Student: The target is a SnoaL-like protein from Paenibacillaceae: MNIQDLRNWVYKHDARDRALEAFWLNVTTFRMEEPEEFEELFWDYDEQYLKVLIEDISLHIKSLDYIEVGNKEREYIEVKVRIEYRSNHVGYYRIHFNIDGKIKEDFFITEWTGLRLYQTRGLLEDIRVEINDDLIKGKITEKEATRLKAIIEEKKEEIRKEFSHAE

The starting design is a 73-residue minibinder: DEESEEEIANMVITEEDLLQFLRFIDILKNNGEFILRSPRSRPADEDLTEEEKEARRTYRRILRKIRLRKRKQ

The two are predicted to dock like this:
């Protein structure tokens, strides 16, 4: 299959629209079936902040060690859907089609990025707020709060060094 | 099985909880791409050890506590 054959295949099977339809259907089922996993990607979920676009479409042939031409388990087309939530890149939805056009499998993927480093700093500050609230309410001691804050500061320094190095 | 919003909002973050939170951050970082869910093939956590699953559970509990505070604001 050359590039033009792939373009024709995508058009023939309506792969772009089917991938997006599959994404939105699976957002609904993901949220119902695995609400805690869903919240990892889509905290404080509001659909209006969830943006998706198709980033690429690619043909895959797993392992050429076998002489098995036309093995559907080894040949598939992937549609890669970029996921942005509240203007942040969170990861991808990847869906695999058999060459005959049937859906094979799909994945929700998180990806580590520079924005994730920034978000982690924000989460560490949010945890500091929780620690201070627990201290004020008498649920932890000042010694415990100081220890927790030291751990937070150590991680913030690690992230600062990582961010400077990645530049 | 699942904690109520009140239970999570009143959760006290221990040192162990914080270290588990940070451990799961490192898991996300070290994988570059991490499969969170595989709806049509296998459970996403099939590749995680029990220790890594515990870190993920603690990470989620702390995130939910934070989100509940922000929602009330």
């Amino acid at each position: 299959m050359n590039i033009q054959d792939l373009r024709n295949w995508v058009y023939k099977h309506d792969a772009r629209d089917r991938a997006l339809e599959a994404f939105w259907l699976n957002v609904t089922t993901f949220r119902m079936e695995e609400p805690e996993e869903f919240e990892e990607l889509f905290w404080d979920y509001d659909e209006q902040y969830l943006k998706v676009l198709i980033e690429d479409i690619s043909l895959h042939i797993k392992s050429l060690d076998y002489i098995e031409v036309g093995n559907k388990e080894r040949e598939y087309i992937e549609v890669k859907v970029r996921i942005e939530y509240r203007s942040n890149h969170v990861g991808y939805y990847r869906i695999h089609f058999n060459i005959d056009g049937k859906i094979k499998e799909d994945f929700f993927i998180t990806e580590w990025t520079g924005l994730r480093l920034y978000q982690t700093r924000g989460l560490l500050e949010d945890i500091r707020v929780e620690i201070n609230d627990d201290l004020i309410k008498g649920k932890i001691t000042e010694k415990e709060a100081t220890r927790l804050k030291a751990i937070i500061e150590e991680k913030k320094e690690e992230i600062r060094k990582e961010f400077s190095h990645a530049e | 099985d699942e904690e109520s919003e009140e239970e999570i909002a009143n959760m006290v973050i221990t040192e162990e909880d914080l270290l588990q939170f940070l451990r799961f951050i490192d898991i996300l970082k070290n994988n570059g791409e991490f499969i969170l869910r595989s709806p049509r093939s296998r459970p996403a956590d099939e590749d995680l050890t029990e220790e890594e699953k515990e870190a993920r559970r603690t990470y989620r509990r702390i995130l939910r506590k934070i989100r509940l505070r922000k929602r009330k604001q």

How does it sit?

Tutor: The binder's second helix lays Leu18, Phe21, Leu22 and Ile25 against the target's helices. Its strand, residues 33 to 37, pairs with the target's strand at Phe108 and Thr110, and its third helix offers arginines and lysines to acidic target residues. Structures and outcomes here are all computed predictions, with no assay behind them.

Student: What does I62L do in the third helix?

Tutor: It is predicted to be neutral. Binder Ile62 packs against target Ile127, while leucine only grazes it, so that close fit seems dispensable. The starting design remains the baseline.

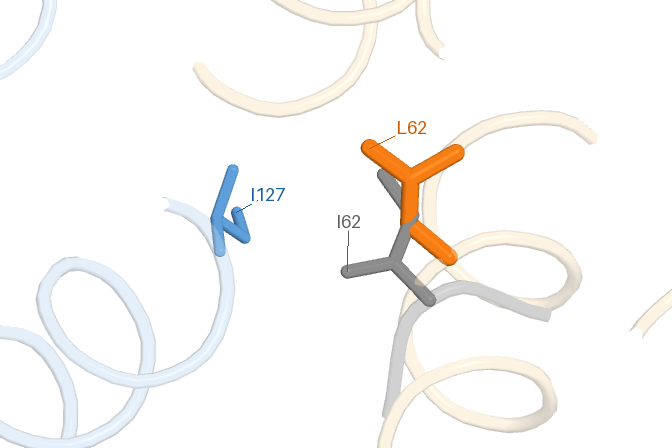
I62L beside target Ile127, with the old side chain gray, the new one orange and target residues blue. The close-ups each come from a single predicted structure, whose polar contacts are dashed; the text follows the consensus of the predictions, so the two can differ.

Student: And I13K with I25K?

Tutor: A large predicted loss. Binder loop residue 13 gives up its packing on target Glu130. Lys25, in the second helix, still touches target Trp112 and Thr120 and forms a salt bridge with Glu40, but lies near the positive Arg116, and the pose shifts. Charge may suit these packing sites poorly, though neither replacement can be blamed alone.

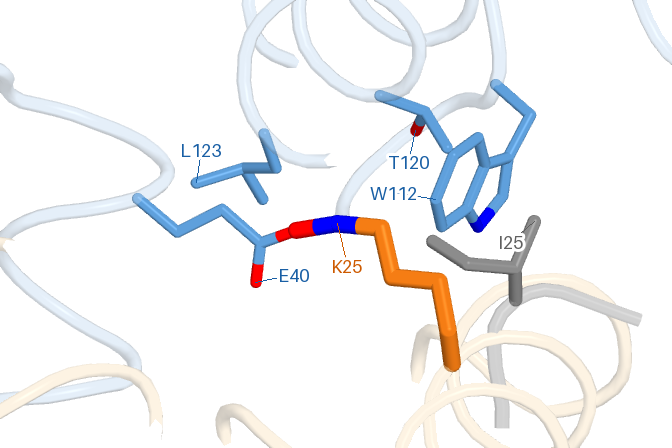
I25K with target Glu40, Trp112, Thr120 and Leu123.

Student: What about D45N, in the loop after the strand?

Tutor: This is predicted to be beneficial and becomes the baseline. Neither aspartate nor asparagine has a steady target contact. Elsewhere, binder Arg56 gains a salt bridge to target Glu37, while binder Pro39 loses contact with target Phe108. Removing a negative charge may help against an acidic target, but the local contacts offer no explanation.

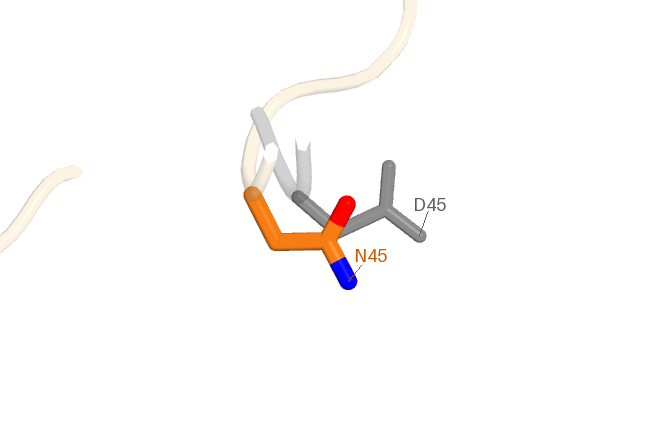
D45N, with no target residue close enough to be drawn.

Student: How do K29N and I62R fare together?

Tutor: They are predicted to be deleterious. Binder Lys29, in the second helix, packs on target Trp112 and forms salt bridges with Glu158 and Glu162; asparagine merely brushes Thr120. Binder Arg62 keeps the contact with target Ile127 and adds a salt bridge to Glu130. Losing the lysine's reach and charge plausibly outweighs that addition, although the effects are not separated.

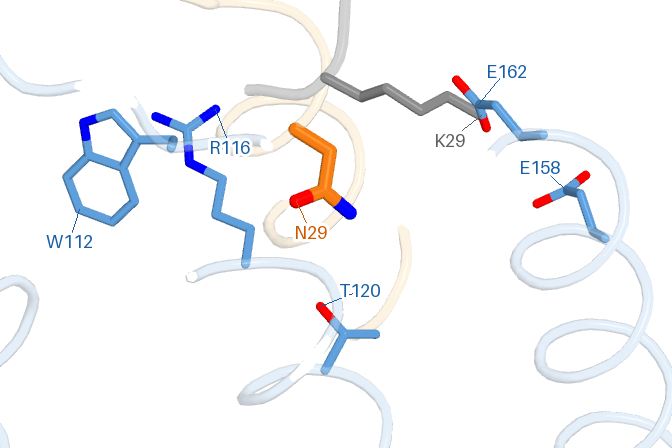
K29N with target Trp112, Arg116, Thr120, Glu158 and Glu162.

Student: What happens with S38T, just past the strand?

Tutor: The prediction is neutral, so the baseline stays. Serine and threonine both rest against target Phe107, which suggests there is room for an extra methyl group but little to gain from it.

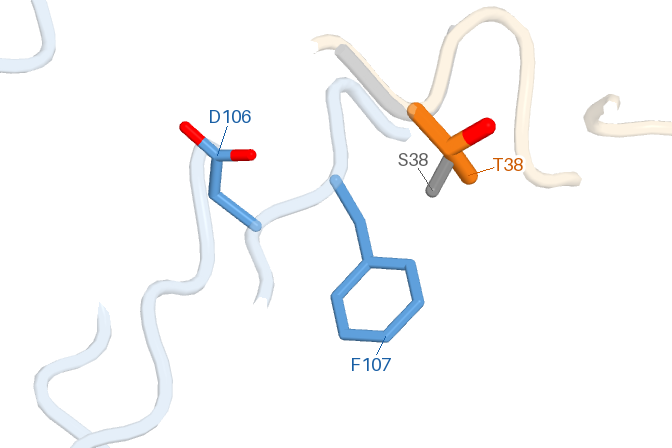
S38T beside target Asp106 and Phe107.

Student: And I13T?

Tutor: That gives a predicted loss. Binder Ile13 packs against target Glu130, whereas threonine makes only glancing contact with Asp134 and Leu148. The lysine in the earlier paired variant also loses this packing, so a sizeable nonpolar side chain probably helps seat the loop.

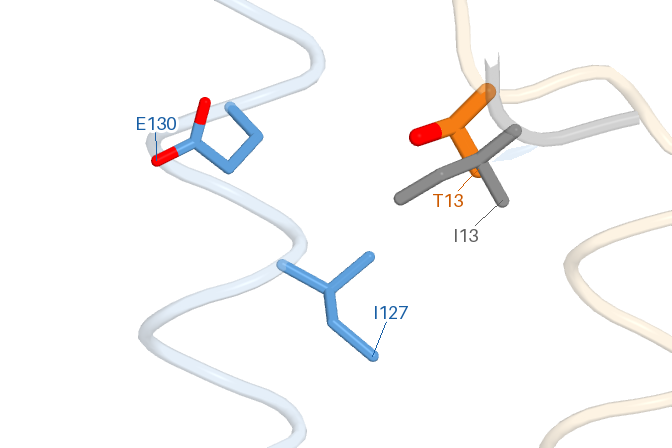
I13T near target Ile127 and Glu130.

Student: What does L22M do in the second helix?

Tutor: It is predicted to be neutral and is not kept. Binder Leu22 packs on target Lys155, and the flexible methionine also reaches Leu124 and Ile152. Either hydrophobic residue appears adequate, and touching more of the target brings no evident advantage.

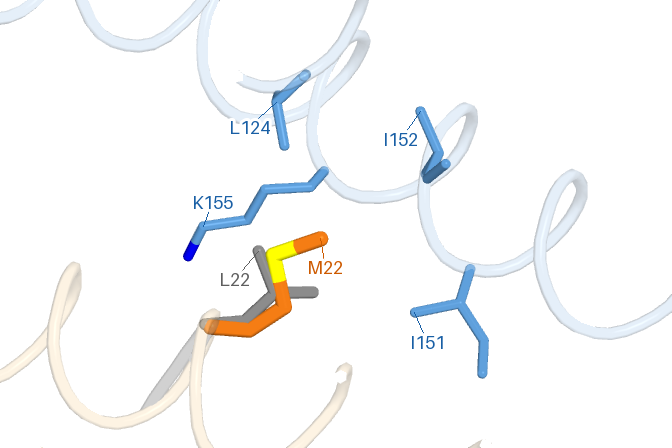
L22M with target Leu124, Ile151, Ile152 and Lys155.

Student: What about I35F with Y59A?

Tutor: The pair is predicted to be deleterious. On the binder's strand, Phe35 keeps isoleucine's contact with target Phe107 and adds Ile109. In the third helix, Tyr59 packs on and hydrogen bonds to target Glu40, and alanine does neither. The missing tyrosine is a plausible cause, but this variant cannot clear the phenylalanine.

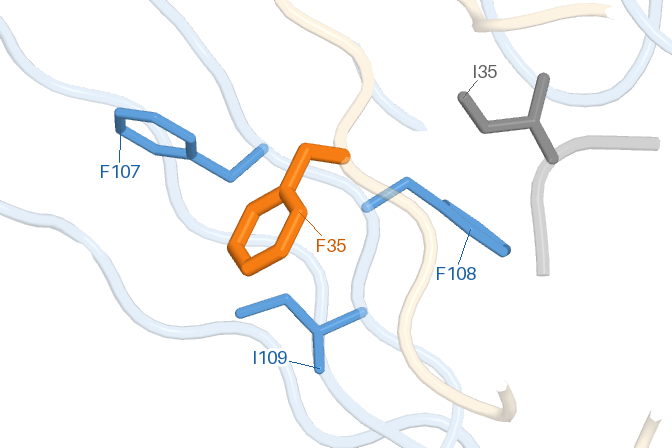
I35F with target Phe107, Phe108 and Ile109, the old binder laid onto the new pose.

Student: And Y59G alone?

Tutor: Also a predicted loss. Glycine has no steady target contact, so the packing and hydrogen bond with target Glu40 disappear. It may loosen the helix too, but the alanine variant loses the same contacts, which points to the tyrosine side chain being useful.

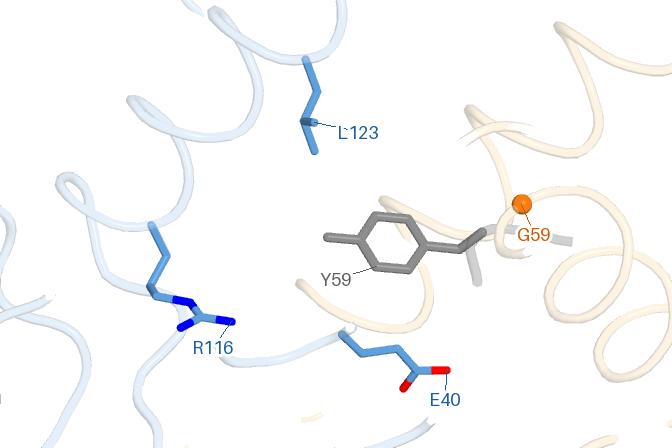
Y59G with target Glu40, Arg116 and Leu123.

Student: How does E33R with R64K turn out?

Tutor: It is predicted to be deleterious. Binder Glu33, on the strand, packs against target Ile109 and Glu111 despite sharing the latter's charge. Arginine might seem a better match, yet it only skims Ile109 and Thr110. In the third helix, Lys64 loses arginine's contact with target Glu36. Binder Ile35 and Leu36 also shed contacts, so lost packing may be responsible, through either replacement.

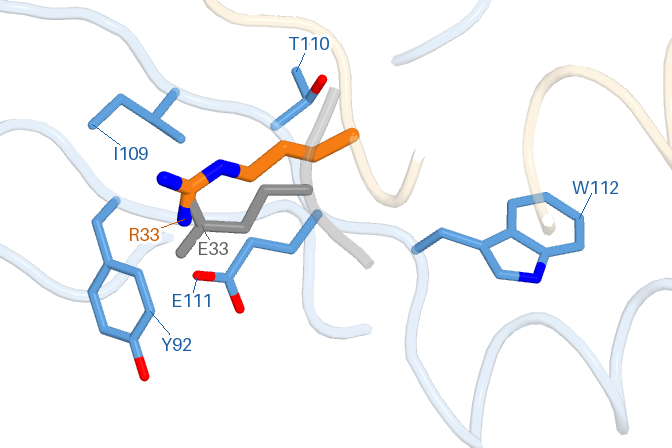
E33R with target Tyr92, Ile109, Thr110, Glu111 and Trp112.

Student: What about K29R?

Tutor: This one is predicted to be neutral, leaving lysine in the baseline. Arginine preserves the packing on target Trp112 and the salt bridges to Glu158 and Glu162. Together with the asparagine variant, that suggests the position wants a long, positive side chain of either kind.

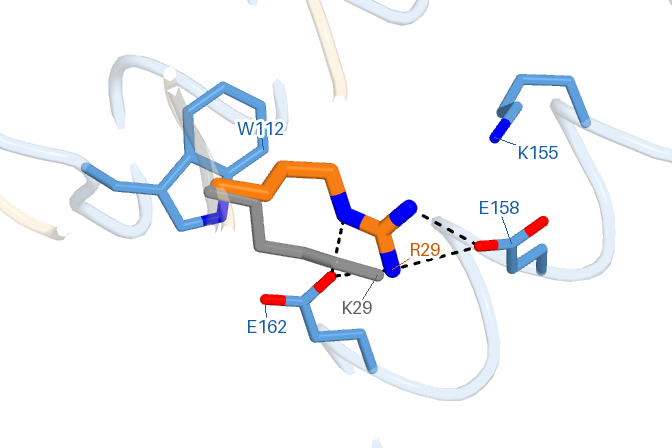
K29R with target Trp112, Lys155, Glu158 and Glu162.

Student: And L18V with S41Y?

Tutor: Together they bring a predicted loss. Binder Leu18 nestles among target Ile127, Leu148, Ile151 and Ile152, a hydrophobic patch that the shorter valine hardly reaches. In the loop, binder Ser41 hydrogen bonds to target Glu105, while tyrosine finds no steady partner. An underfilled patch is a reasonable explanation, though the bulky tyrosine could contribute.

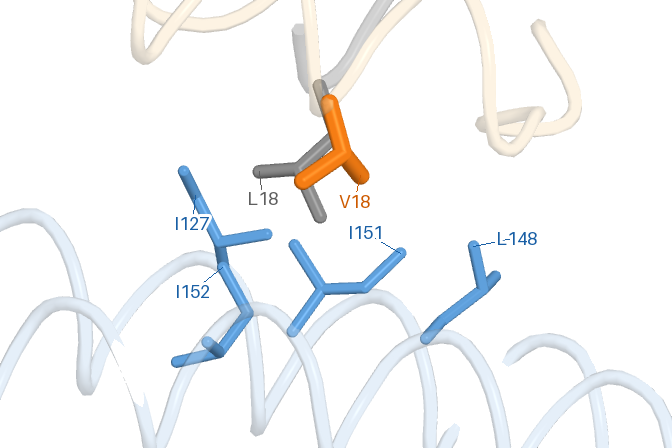
L18V with target Ile127, Leu148, Ile151 and Ile152.

Student: What does S38R do?

Tutor: It is predicted to be deleterious. Arginine keeps serine's contact with target Phe107 and adds a salt bridge to Glu105, so the contacts do not explain the result. Since threonine is tolerated, this part of the loop may simply prefer a small residue.

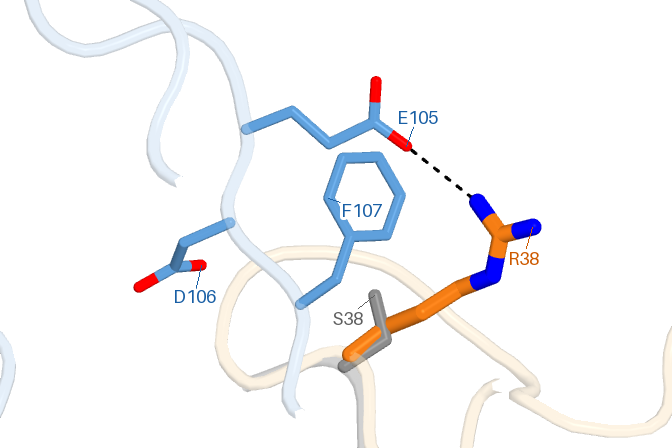
S38R with target Glu105, Asp106 and Phe107.

Student: How about E15R with I66G?

Tutor: The outcome is a predicted loss. Binder Glu15, in the second helix, packs on target Ile151 and forms a salt bridge with Arg147; arginine instead sets positive charge against positive charge. In the third helix, Gly66 gives up isoleucine's packing on target Asp126 and scarcely touches Glu130. Repulsion, lost packing and a looser helix could each contribute.

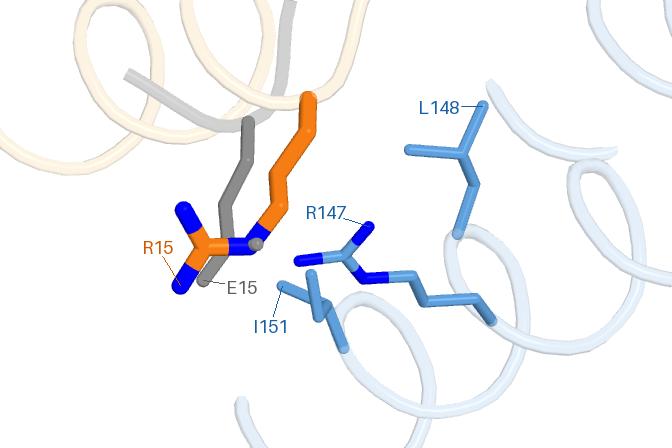
E15R with target Arg147, Leu148 and Ile151.

Student: And R40H with S41G, in the loop after the strand?

Tutor: This variant is predicted to be beneficial and becomes the baseline, with D45N retained. Binder Arg40 packs on target Ile103, Glu105 and Asp106, and its backbone hydrogen bonds to Asp106. His40 concentrates on Asp106, adding a side-chain hydrogen bond and one between the backbones. Gly41 gives up serine's hydrogen bond to target Glu105, while binder Pro39 regains contact with target Phe108. Glycine's flexibility may let the loop settle against the target's strand, but the credit belongs to the pair.

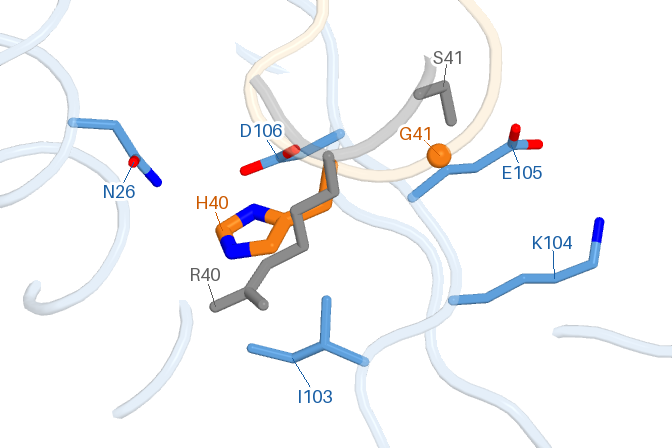
R40H and S41G with target Asn26, Ile103, Lys104, Glu105 and Asp106.

Student: What happens with L36N and R37G on the strand?

Tutor: They are predicted to be deleterious. Binder Leu36 packs on target Glu37, Leu41 and Thr110. Binder Arg37 lies against target Phe30 and Phe108 and forms salt bridges with target Glu33 and Glu34. Both also hydrogen bond to the backbone of Phe108. After replacement, Asn36 has no steady contact and Gly37 just brushes target Asn26. The original side chains probably help hold the strand pairing in place.

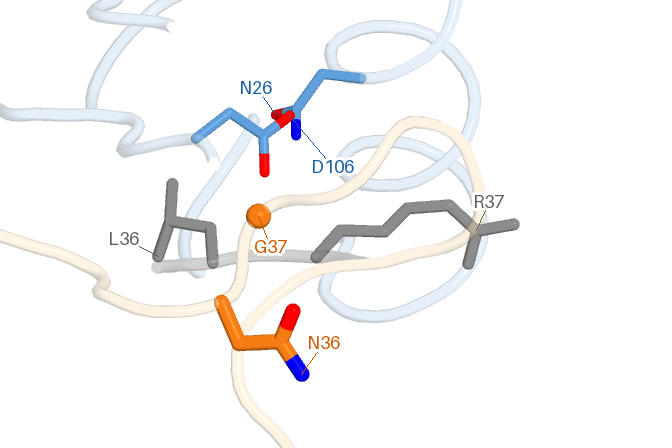
R37G and L36N with target Asn26 and Asp106, the old binder laid onto the new pose.

Student: And I35G with L36Q?

Tutor: Again a predicted loss. Binder Gly35 trades isoleucine's packing on target Phe107 for backbone hydrogen bonds to Thr110. Gln36 leaves leucine's partners, including the backbone of target Phe108, and lies against Phe107 and Ile109. The strand seems to slip out of its original alignment, perhaps because both hydrophobic side chains are gone.

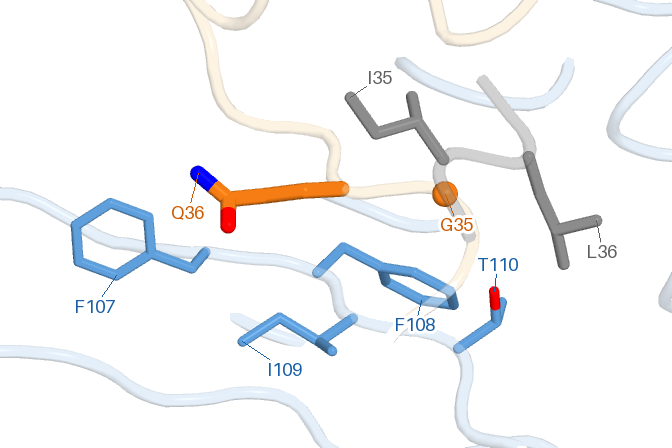
L36Q and I35G with target Phe107, Phe108, Ile109 and Thr110, the old binder laid onto the new pose.

Student: What does N10F do in the first helix?

Tutor: It is predicted to be deleterious. Asparagine and phenylalanine both make only faint contact with target Lys139, so nothing local accounts for it. Farther away, binder His40 loses its backbone pairing with target Asp106 and binder Pro39 leaves target Phe108, which hints at an indirect effect.

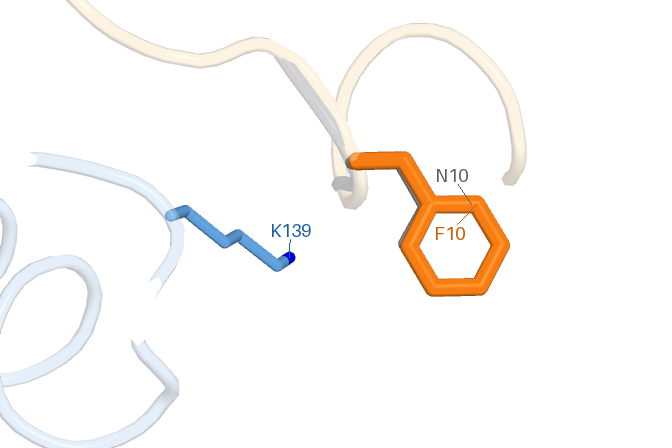
N10F near target Lys139, the old binder laid onto the new pose.

Student: Which design comes out best overall?

Tutor: The one carrying R40H, S41G and D45N, a large predicted gain over the start, with a confidently modelled interface.

Its sequence is: DEESEEEIANMVITEEDLLQFLRFIDILKNNGEFILRSPHGRPANEDLTEEEKEARRTYRRILRKIRLRKRKQ

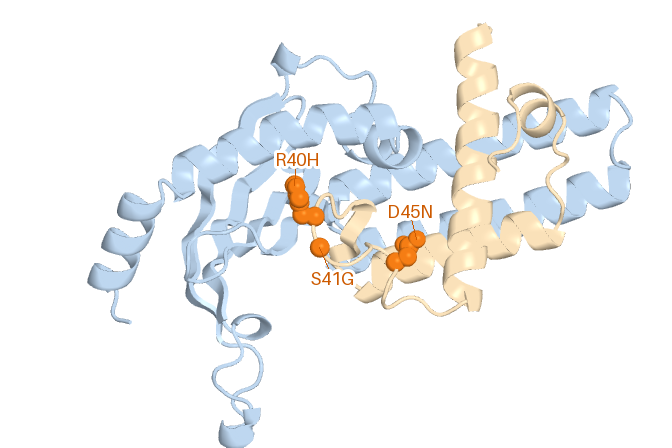
The whole final complex, with the target pale blue, the binder pale orange and the side chains that differ from the start as orange spheres.

Student: So what does this target want from a binder?

Tutor: The predictions favor hydrophobic packing against the target's helices, with isoleucine at binder positions 13 and 25, leucine at 18, and leucine or methionine at 22. They favor a paired strand, with Ile35, Leu36 and Arg37 along target Phe107 to Thr110. After it come a small residue at 38, His40 with Gly41 beside target Asp106, and asparagine rather than aspartate at 45.

They also favor matched polar partners: binder Glu15 for target Arg147, lysine or arginine at 29 for target Glu158 and Glu162, and binder Tyr59 for target Glu40. The evidence for positions 15, 18, 25, 35 to 37, 40 and 41 comes from paired replacements, so it is less certain.

What the predictions disfavor is shrinking the hydrophobic anchors or making them polar, stripping side chains from the strand, and placing positive charge beside target Arg116 or Arg147. An added salt bridge is not enough to justify a replacement, as arginine at binder position 38 shows.